# Fitting a nanobody to V-type proton ATPase subunit E

A surface that mixes hydrophobic side chains, charged groups and exposed backbone poses a chemical problem: a binder must displace water without leaving polar groups unpartnered. This site, on V-type proton ATPase subunit E from Noctiluca scintillans, presents that mixture across helices, strand and loops. All structures and binding outcomes here are computed predictions, and none comes from an experiment.

Target sequence: MDPNEAANQIEQMRNFILNEAKDKAEETDLKSKEEFQIEKFKIVDREKQKIRADFVRKIKQLETKQAIDRSTAINASRLKRIMRQSEAADEIFTLTKETLRPKSCDKQFVERILAQGLLALLEEQVVVRCKEADLQLVESCLAPACKLYADTILDQTGASKTCTLSIDKNRFLSKDTLGGVVLSCHNDRIVIDNTVDLRLKLILEQDKPAIKKLLFP

Starting nanobody: QVQLVESGGRLVQTGGSLRLSCAASGDTFSDYNIGWFRQAPGKEREFVAAIVRSAILKYYADSVAGRFTISRDNAKNTVALQMNSLKPEDTAIYYCAAGRGPDLRSDDTYWGQGTQVTVSS

Structure prediction before any mutation:
Amino acid sequence: MDPNEAANQIEQMRNFILNEAKDKAEETDLKSKEEFQIEKFKIVDREKQKIRADFVRKIKQLETKQAIDRSTAINASRLKRIMRQSEAADEIFTLTKETLRPKSCDKQFVERILAQGLLALLEEQVVVRCKEADLQLVESCLAPACKLYADTILDQTGASKTCTLSIDKNRFLSKDTLGGVVLSCHNDRIVIDNTVDLRLKLILEQDKPAIKKLLFP
Amino acid sequence: QVQLVESGGRLVQTGGSLRLSCAASGDTFSDYNIGWFRQAPGKEREFVAAIVRSAILKYYADSVAGRFTISRDNAKNTVALQMNSLKPEDTAIYYCAAGRGPDLRSDDTYWGQGTQVTVSS
């Protein structure tokens, strides 16, 4: 867990507690202003019922927040793992970035983007989607990509890890796709977009401020 | 700092499709991971889908995987949720959430006000 994320969670709870204390202080001040014993009993009973209702409401809000946090935490731990591990694949990503520029969907490029996706996922079963025109090319890359993945894991960690890689022939990417692949696992719950289209878009977004600065100083 | 406005919710028939949009104002949307959550009457708010700031990684709840697609356009400061093969169980208020961390659980997560989706039989 990121230390900044842990600090943010603690800050959320601290702010909730502080607001509760402020509300109680106001109620106490109202009670301290009234020393008339008969009216004090009526006001105290009324305020107790308000406090109980507020408490019930806040418990329900906290239970709702906890359910959201738990569901998000399960998903977030997978996302955090993948994001940290994608840094280990930066060398492959850099080489892929250099080949995105013009075009070509050659075998070596496809093998590398498949392996990069596998390294980011680290799952035993992964499904690949590609455009229909690329089907035969991508099929020829499955075994070499799995080998590159396994060799990379062994070289960098000493561990033995393999992956079963298959193509979803029922759901091709749009024919307008420039190229590349989409990887998914856990029945489409986790999806990595390694298409040429997205990689080109990311390159343009990274260079946009520098290009804008050069054109409009 | 960032304000989120969802749109596109309406009544659709079972098996239909619907596209929700979340637009941001204020801070740069491209710095945030974005999630969609939903809440049906009488139920807890539940996770639907998330997309990281780079758009490379998308994550979906079991109940919507394969049917819903999250996407983002950082140039337009928008995120979309394409919902296909809609079921009555998808009826809910859909909320957009933006956060800098991957878990969308911190005090600095921003939420929209929601958009109602109703799927009739």

Numbering is sequential along each chain and follows no antibody scheme. Each mutant is compared with the current lead, initially the starting nanobody.

## 1. D107A

Binder D107, in CDR3, has no steady target contact. What follows when alanine removes its charge?

Result: Predicted affinity is about the same. The pose shifts, but A107 also finds no lasting partner, suggesting that the charge contributes little.

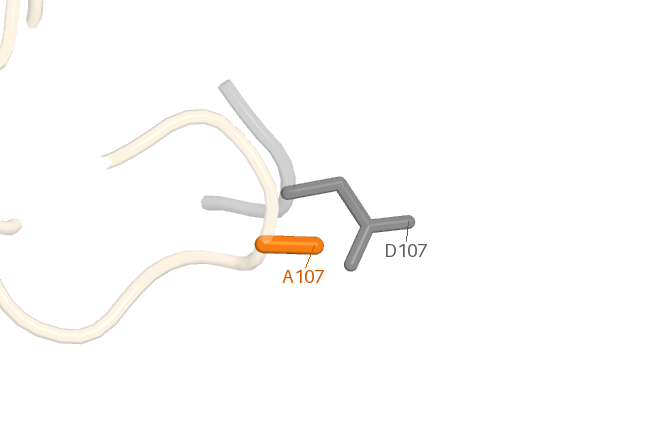
D107A, with the old binder overlaid on the new pose, the old side chain gray and the new orange; target residues, otherwise blue, are too distant to appear. Here and below, any dashes link polar atoms that lie close in one sampled model; the text goes by what most predictions agree on, which may be fewer bonds.

## 2. D107H

What does histidine's larger ring do in place of the unengaged binder D107?

Result: Predicted binding hardly changes. Although the pose moves, H107 makes no steady contact, probably because the target is out of reach.

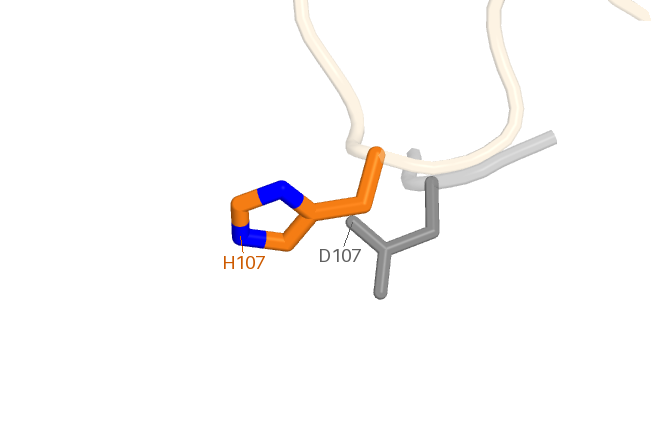
D107H, with the old binder overlaid on the new pose and no target residue nearby.

## 3. L57D

Binder L57, in CDR2, rests against target I82. How does aspartate fare there?

Result: Predicted affinity decreases sharply. The mutant cannot be placed reliably, so its contacts are unknown. Burying a charge among hydrophobic side chains is the likely cost.

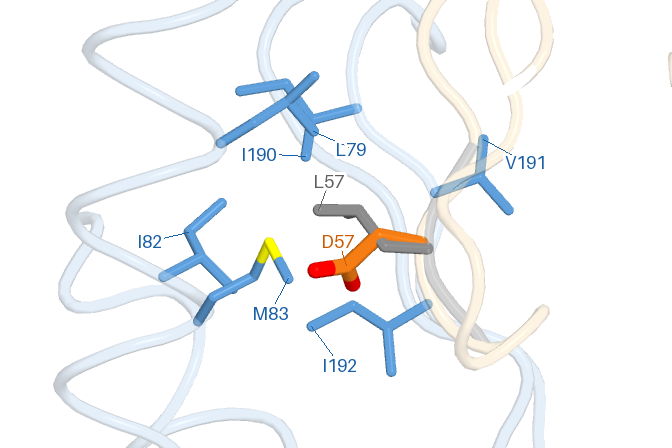
L57D overlaid on the earlier pose, near target L79, I82, M83 and I192.

## 4. D107G

Glycine strips binder D107 of a side chain that has no target partner. Does the added flexibility matter?

Result: Predicted affinity stays roughly level. G107 remains unengaged, while the pose shifts and binder Y59 loses its hydrogen bond and packing with target R189. Those contacts appear dispensable.

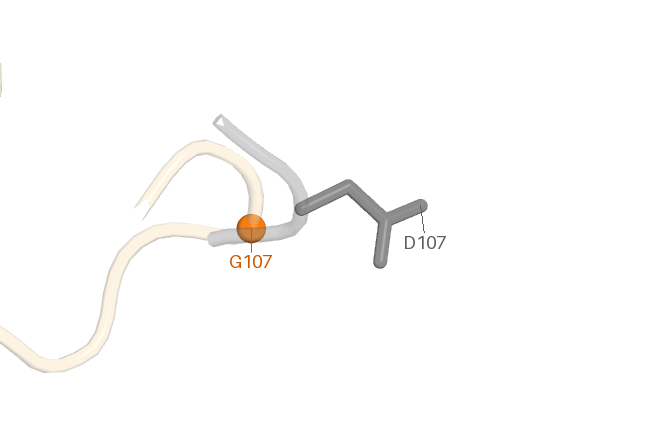
D107G, with the old binder overlaid on the new pose and no target residue in range.

## 5. S106P

Binder S106, in CDR3, also lacks a steady contact. What happens when proline restricts its backbone?

Result: The replacement is predicted to leave binding much as it is. The pose differs, but P106 gains no lasting contact. The starting nanobody remains the current lead.

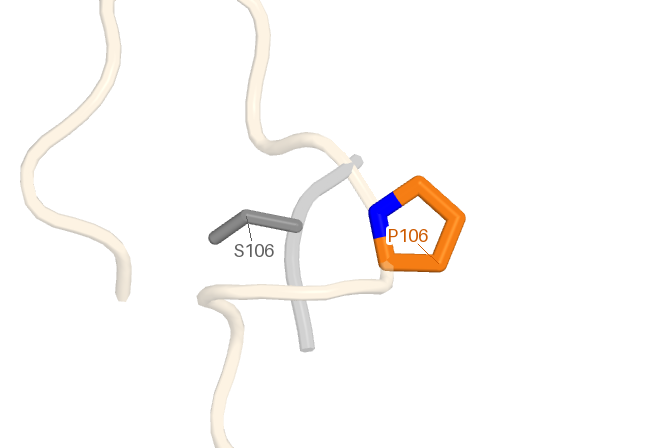
S106P, with the old binder overlaid on the new pose and no target residue close enough to draw.

## 6. A55M

Binder A55, in CDR2, only grazes target D193 and L198. What does a longer hydrophobic side chain do?

Result: Methionine is predicted to diminish binding. It lies against target L198 and K201, but the pose shifts, so accommodating its bulk may cost more than the contacts return.

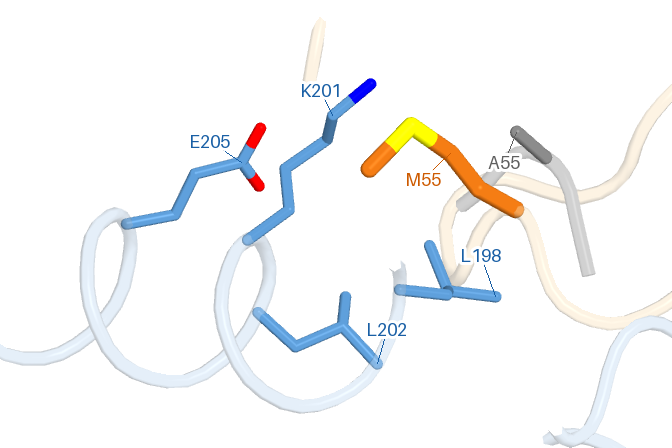
A55M beside target L198, K201, L202 and E205.

## 7. I56T

Binder I56, in CDR2, touches target L198 and L202 and shares a backbone hydrogen bond with D193. How does smaller, polar threonine compare?

Result: Predicted affinity is essentially unchanged. T56 keeps the bond and the L198 contact, which apparently suffice here. Its L202 contact disappears, as does packing of binder Y59 and A65 against target R189 and D188, respectively.

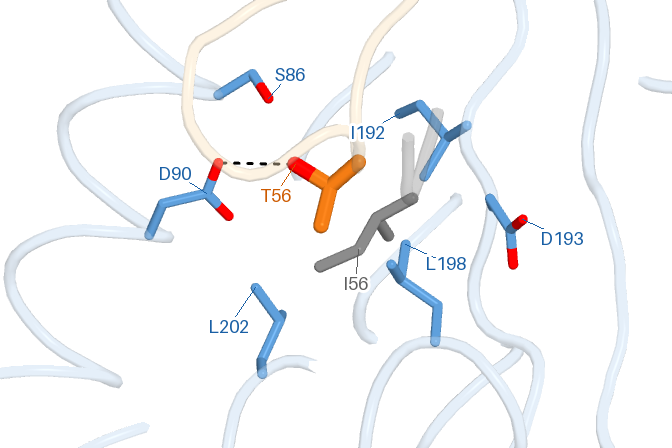
I56T near target I192, D193, L198 and L202.

## 8. I56G

What if binder I56 loses the entire side chain that meets target L198 and L202?

Result: Predicted affinity decreases. G56 retains the backbone bond to target D193, but in a different pose and without packing. A branched side chain probably helps by filling space and steadying the backbone.

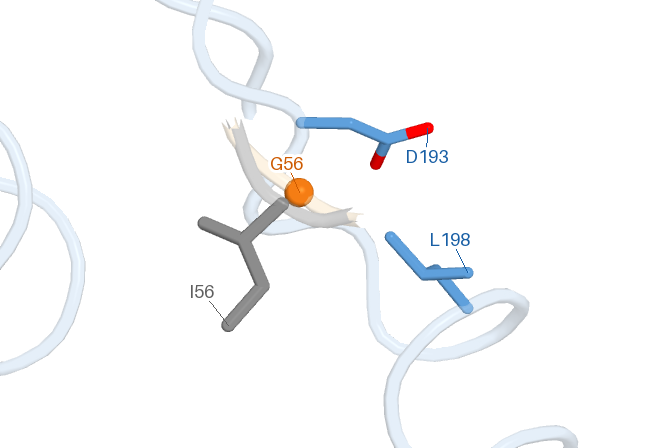
I56G near target D193 and L198, with the old binder overlaid on the new pose.

## 9. R105V

Binder R105, in CDR3, leans on target D69. What comes of exchanging this long, charged residue for compact valine?

Result: Predicted affinity increases, and this mutant becomes the current lead. V105 meets target I68 in a shifted pose. In the binder framework, E44 gains a salt bridge to target R70, and F47 gains a backbone hydrogen bond to target S71 and contact with T72. Binder R72 loses its bond to target K201. The hydrophobic match and new framework contacts plausibly outweigh that loss.

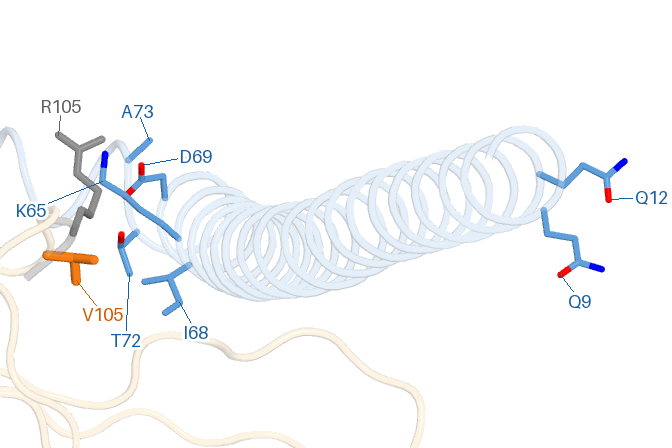
R105V beside target K65, I68, D69 and T72.

## 10. Y59N

In the current lead, CDR2 residue Y59 sits against target I190. What is the effect of asparagine?

Result: The replacement is predicted to diminish binding. N59 merely brushes I190 and nearby target residues. Some contacts form elsewhere, but binder F37 leaves target I68, binder S54 leaves target L202, and binder F47 loses its bond to target S71. The aromatic ring may help position the whole nanobody.

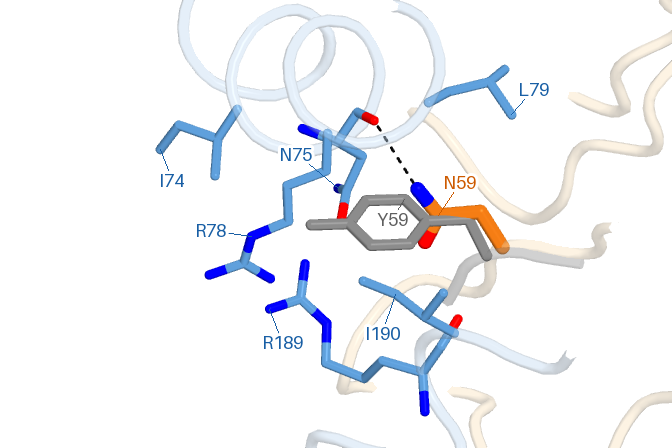
Y59N among target N75, R78, L79, R189 and I190.

## 11. K58R

Binder K58, in CDR2, pairs its backbone with target V191. Does arginine, with the same charge, behave differently?

Result: Arginine is predicted to boost binding and joins V105 in the current lead. R58 keeps the hydrogen bond and also packs against V191, while binder L57 gains contact with target M83. Closer packing is the likely benefit.

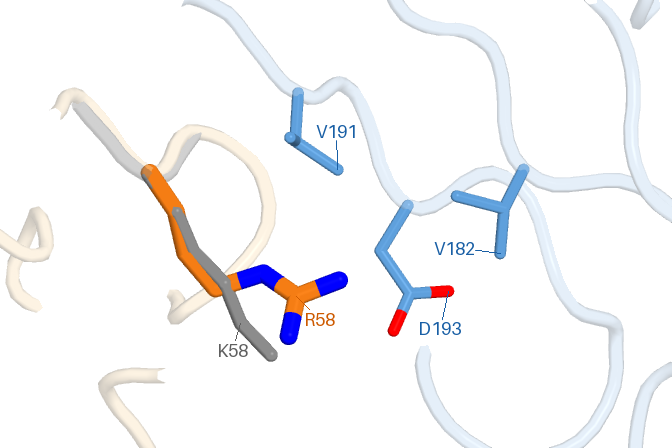
K58R near target V182, V191 and D193.

## 12. P102F

Binder P102, in CDR3, touches target K80. How does phenylalanine fare in its place?

Result: Predicted affinity increases, and the replacement is carried forward. F102 spreads across target A76, L79, K80 and M83, probably burying more nonpolar helix surface. Elsewhere, binder A65 gains contact with target D188, and binder S54 eases away from target L202.

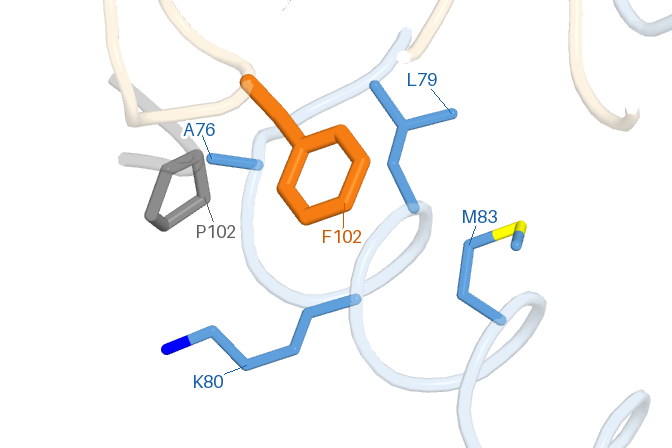
P102F with target A76, L79, K80 and M83, the old binder overlaid on the new pose.

## 13. S54A

Binder S54, in CDR2, now only skims target M83, L198 and L202. What happens without its hydroxyl?

Result: Predicted affinity decreases steeply. A54 contacts target L202, and binder F47, V52 and R53 find new partners. However, binder F37 loses target I68, and F47 loses target S71 and T72. The disturbed framework may contribute, though the contacts do not clearly explain so large a drop.

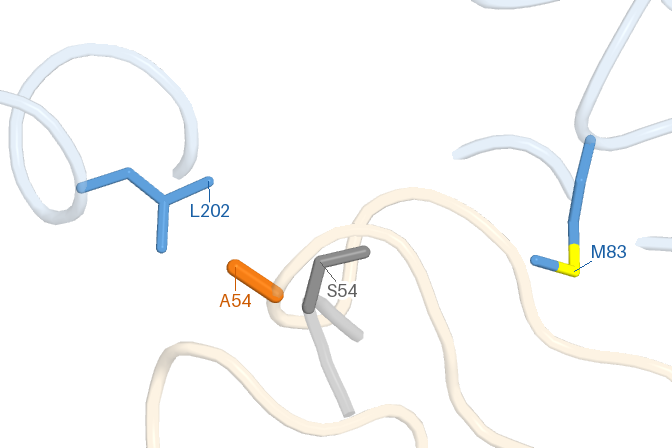
S54A beside target M83 and L202.

## 14. I56V

Binder I56 now touches target M83 and L202 while bonding to the D193 backbone. What does shortening it by one carbon do?

Result: Predicted affinity holds about steady, and the current lead keeps isoleucine. V56 loses the packing but preserves the hydrogen bond, suggesting that a branched, nonpolar residue can serve without those particular contacts.

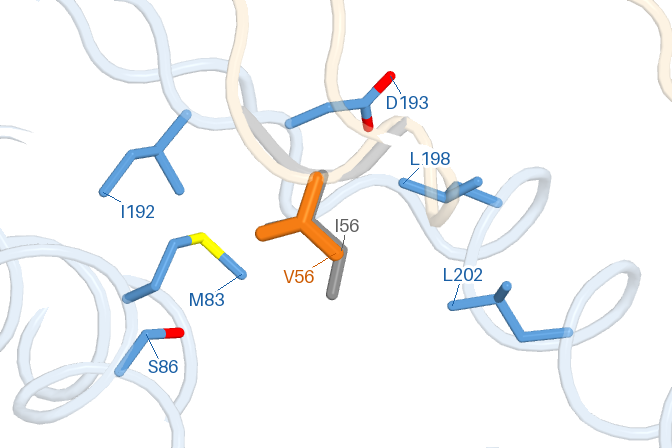
I56V near target M83, D193, L198 and L202.

## 15. I56T

With binder I56 against target M83 and L202, how does threonine fare in a lead carrying R58, F102 and V105?

Result: This time it is predicted to diminish binding. T56 keeps the bond to target D193 and touches L198, but framework contacts rearrange, and binder E44 loses its salt bridge to target R70. Since similarly sized valine is tolerated, the hydroxyl may suit this pose less well than the starting one.

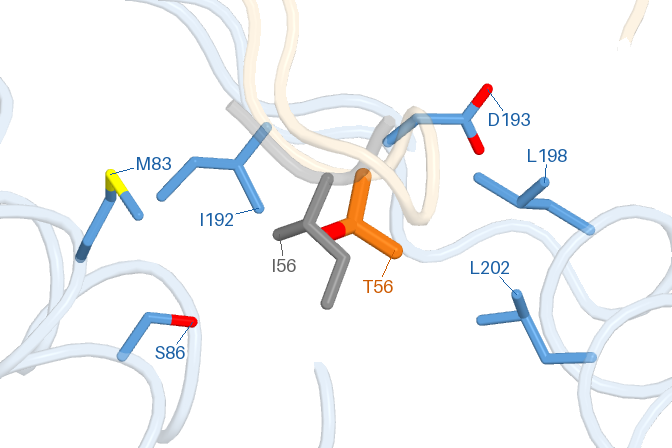
I56T among target M83, S86, D193, L198 and L202.

## 16. F102L

Binder F102 covers target A76, L79, K80 and M83. What changes with leucine, which is hydrophobic but has no ring?

Result: Predicted affinity decreases. L102 reaches only L79 and K80, so the breadth of the ring appears to matter.

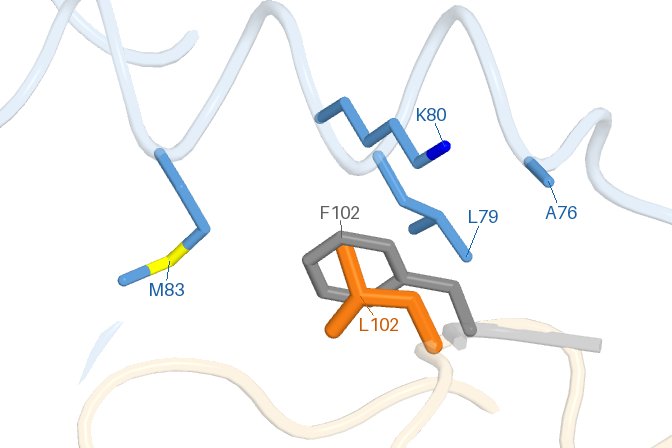
F102L facing target A76, L79, K80 and M83.

## 17. I56P

Binder I56 meets target M83 and L202 with its side chain and D193 with its backbone. What does proline do here?

Result: Proline is predicted to diminish binding greatly, and no reliable pose emerges. Its ring restricts the backbone and removes the amide hydrogen, which probably disrupts pairing with the target strand.

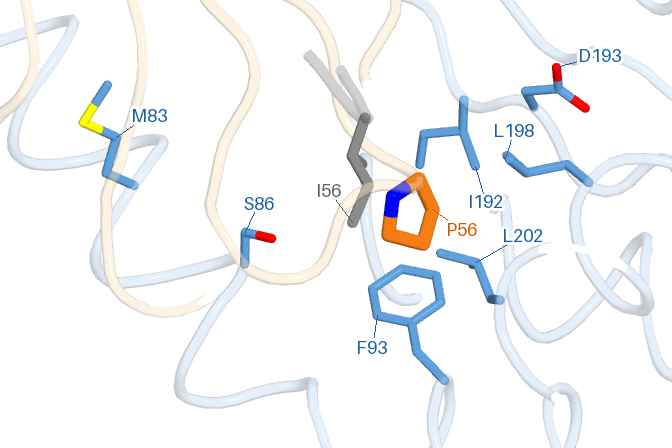
I56P overlaid on the earlier pose, near target M83, I192, D193 and L202.

## What this target wants from a binder

The best design combines R105V, K58R and P102F. Its interface is confidently modelled, and its predicted affinity is far above that of the starting nanobody.

Final sequence: QVQLVESGGRLVQTGGSLRLSCAASGDTFSDYNIGWFRQAPGKEREFVAAIVRSAILRYYADSVAGRFTISRDNAKNTVALQMNSLKPEDTAIYYCAAGRGFDLVSDDTYWGQGTQVTVSS

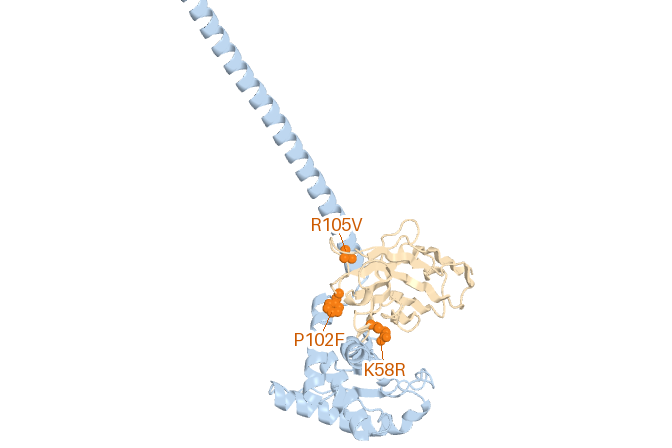
The final complex, with the target pale blue, the binder pale orange and the changed side chains as orange spheres.

The predictions favor backbone pairing of binder I56, R58 and Y60 with target D193, V191 and R189, respectively. Beside that strand, they favor hydrophobic cover for the target helix around L79 and M83, supplied by binder L57 and the aromatic rings of Y59 and F102. Arginine is preferred to lysine at binder position 58, and position 56 is best kept branched and nonpolar.

Near target I68, compact V105 is favored, accompanied by binder framework residues F37 and F47. Salt bridges complete the modelled interface, joining binder E44, R58, D62 and D103 to target R70, D193, R189 and K65, respectively, though their separate contributions are untested.

In the binder, the predictions argue against aspartate at 57, proline or glycine at 56, and threonine at 56 once the other replacements are present. They also disfavor enlarging A55 to methionine, removing the S54 hydroxyl, or giving up the rings at 59 and 102. The replacements tried at 106 and 107, away from the target, offer no predicted gain.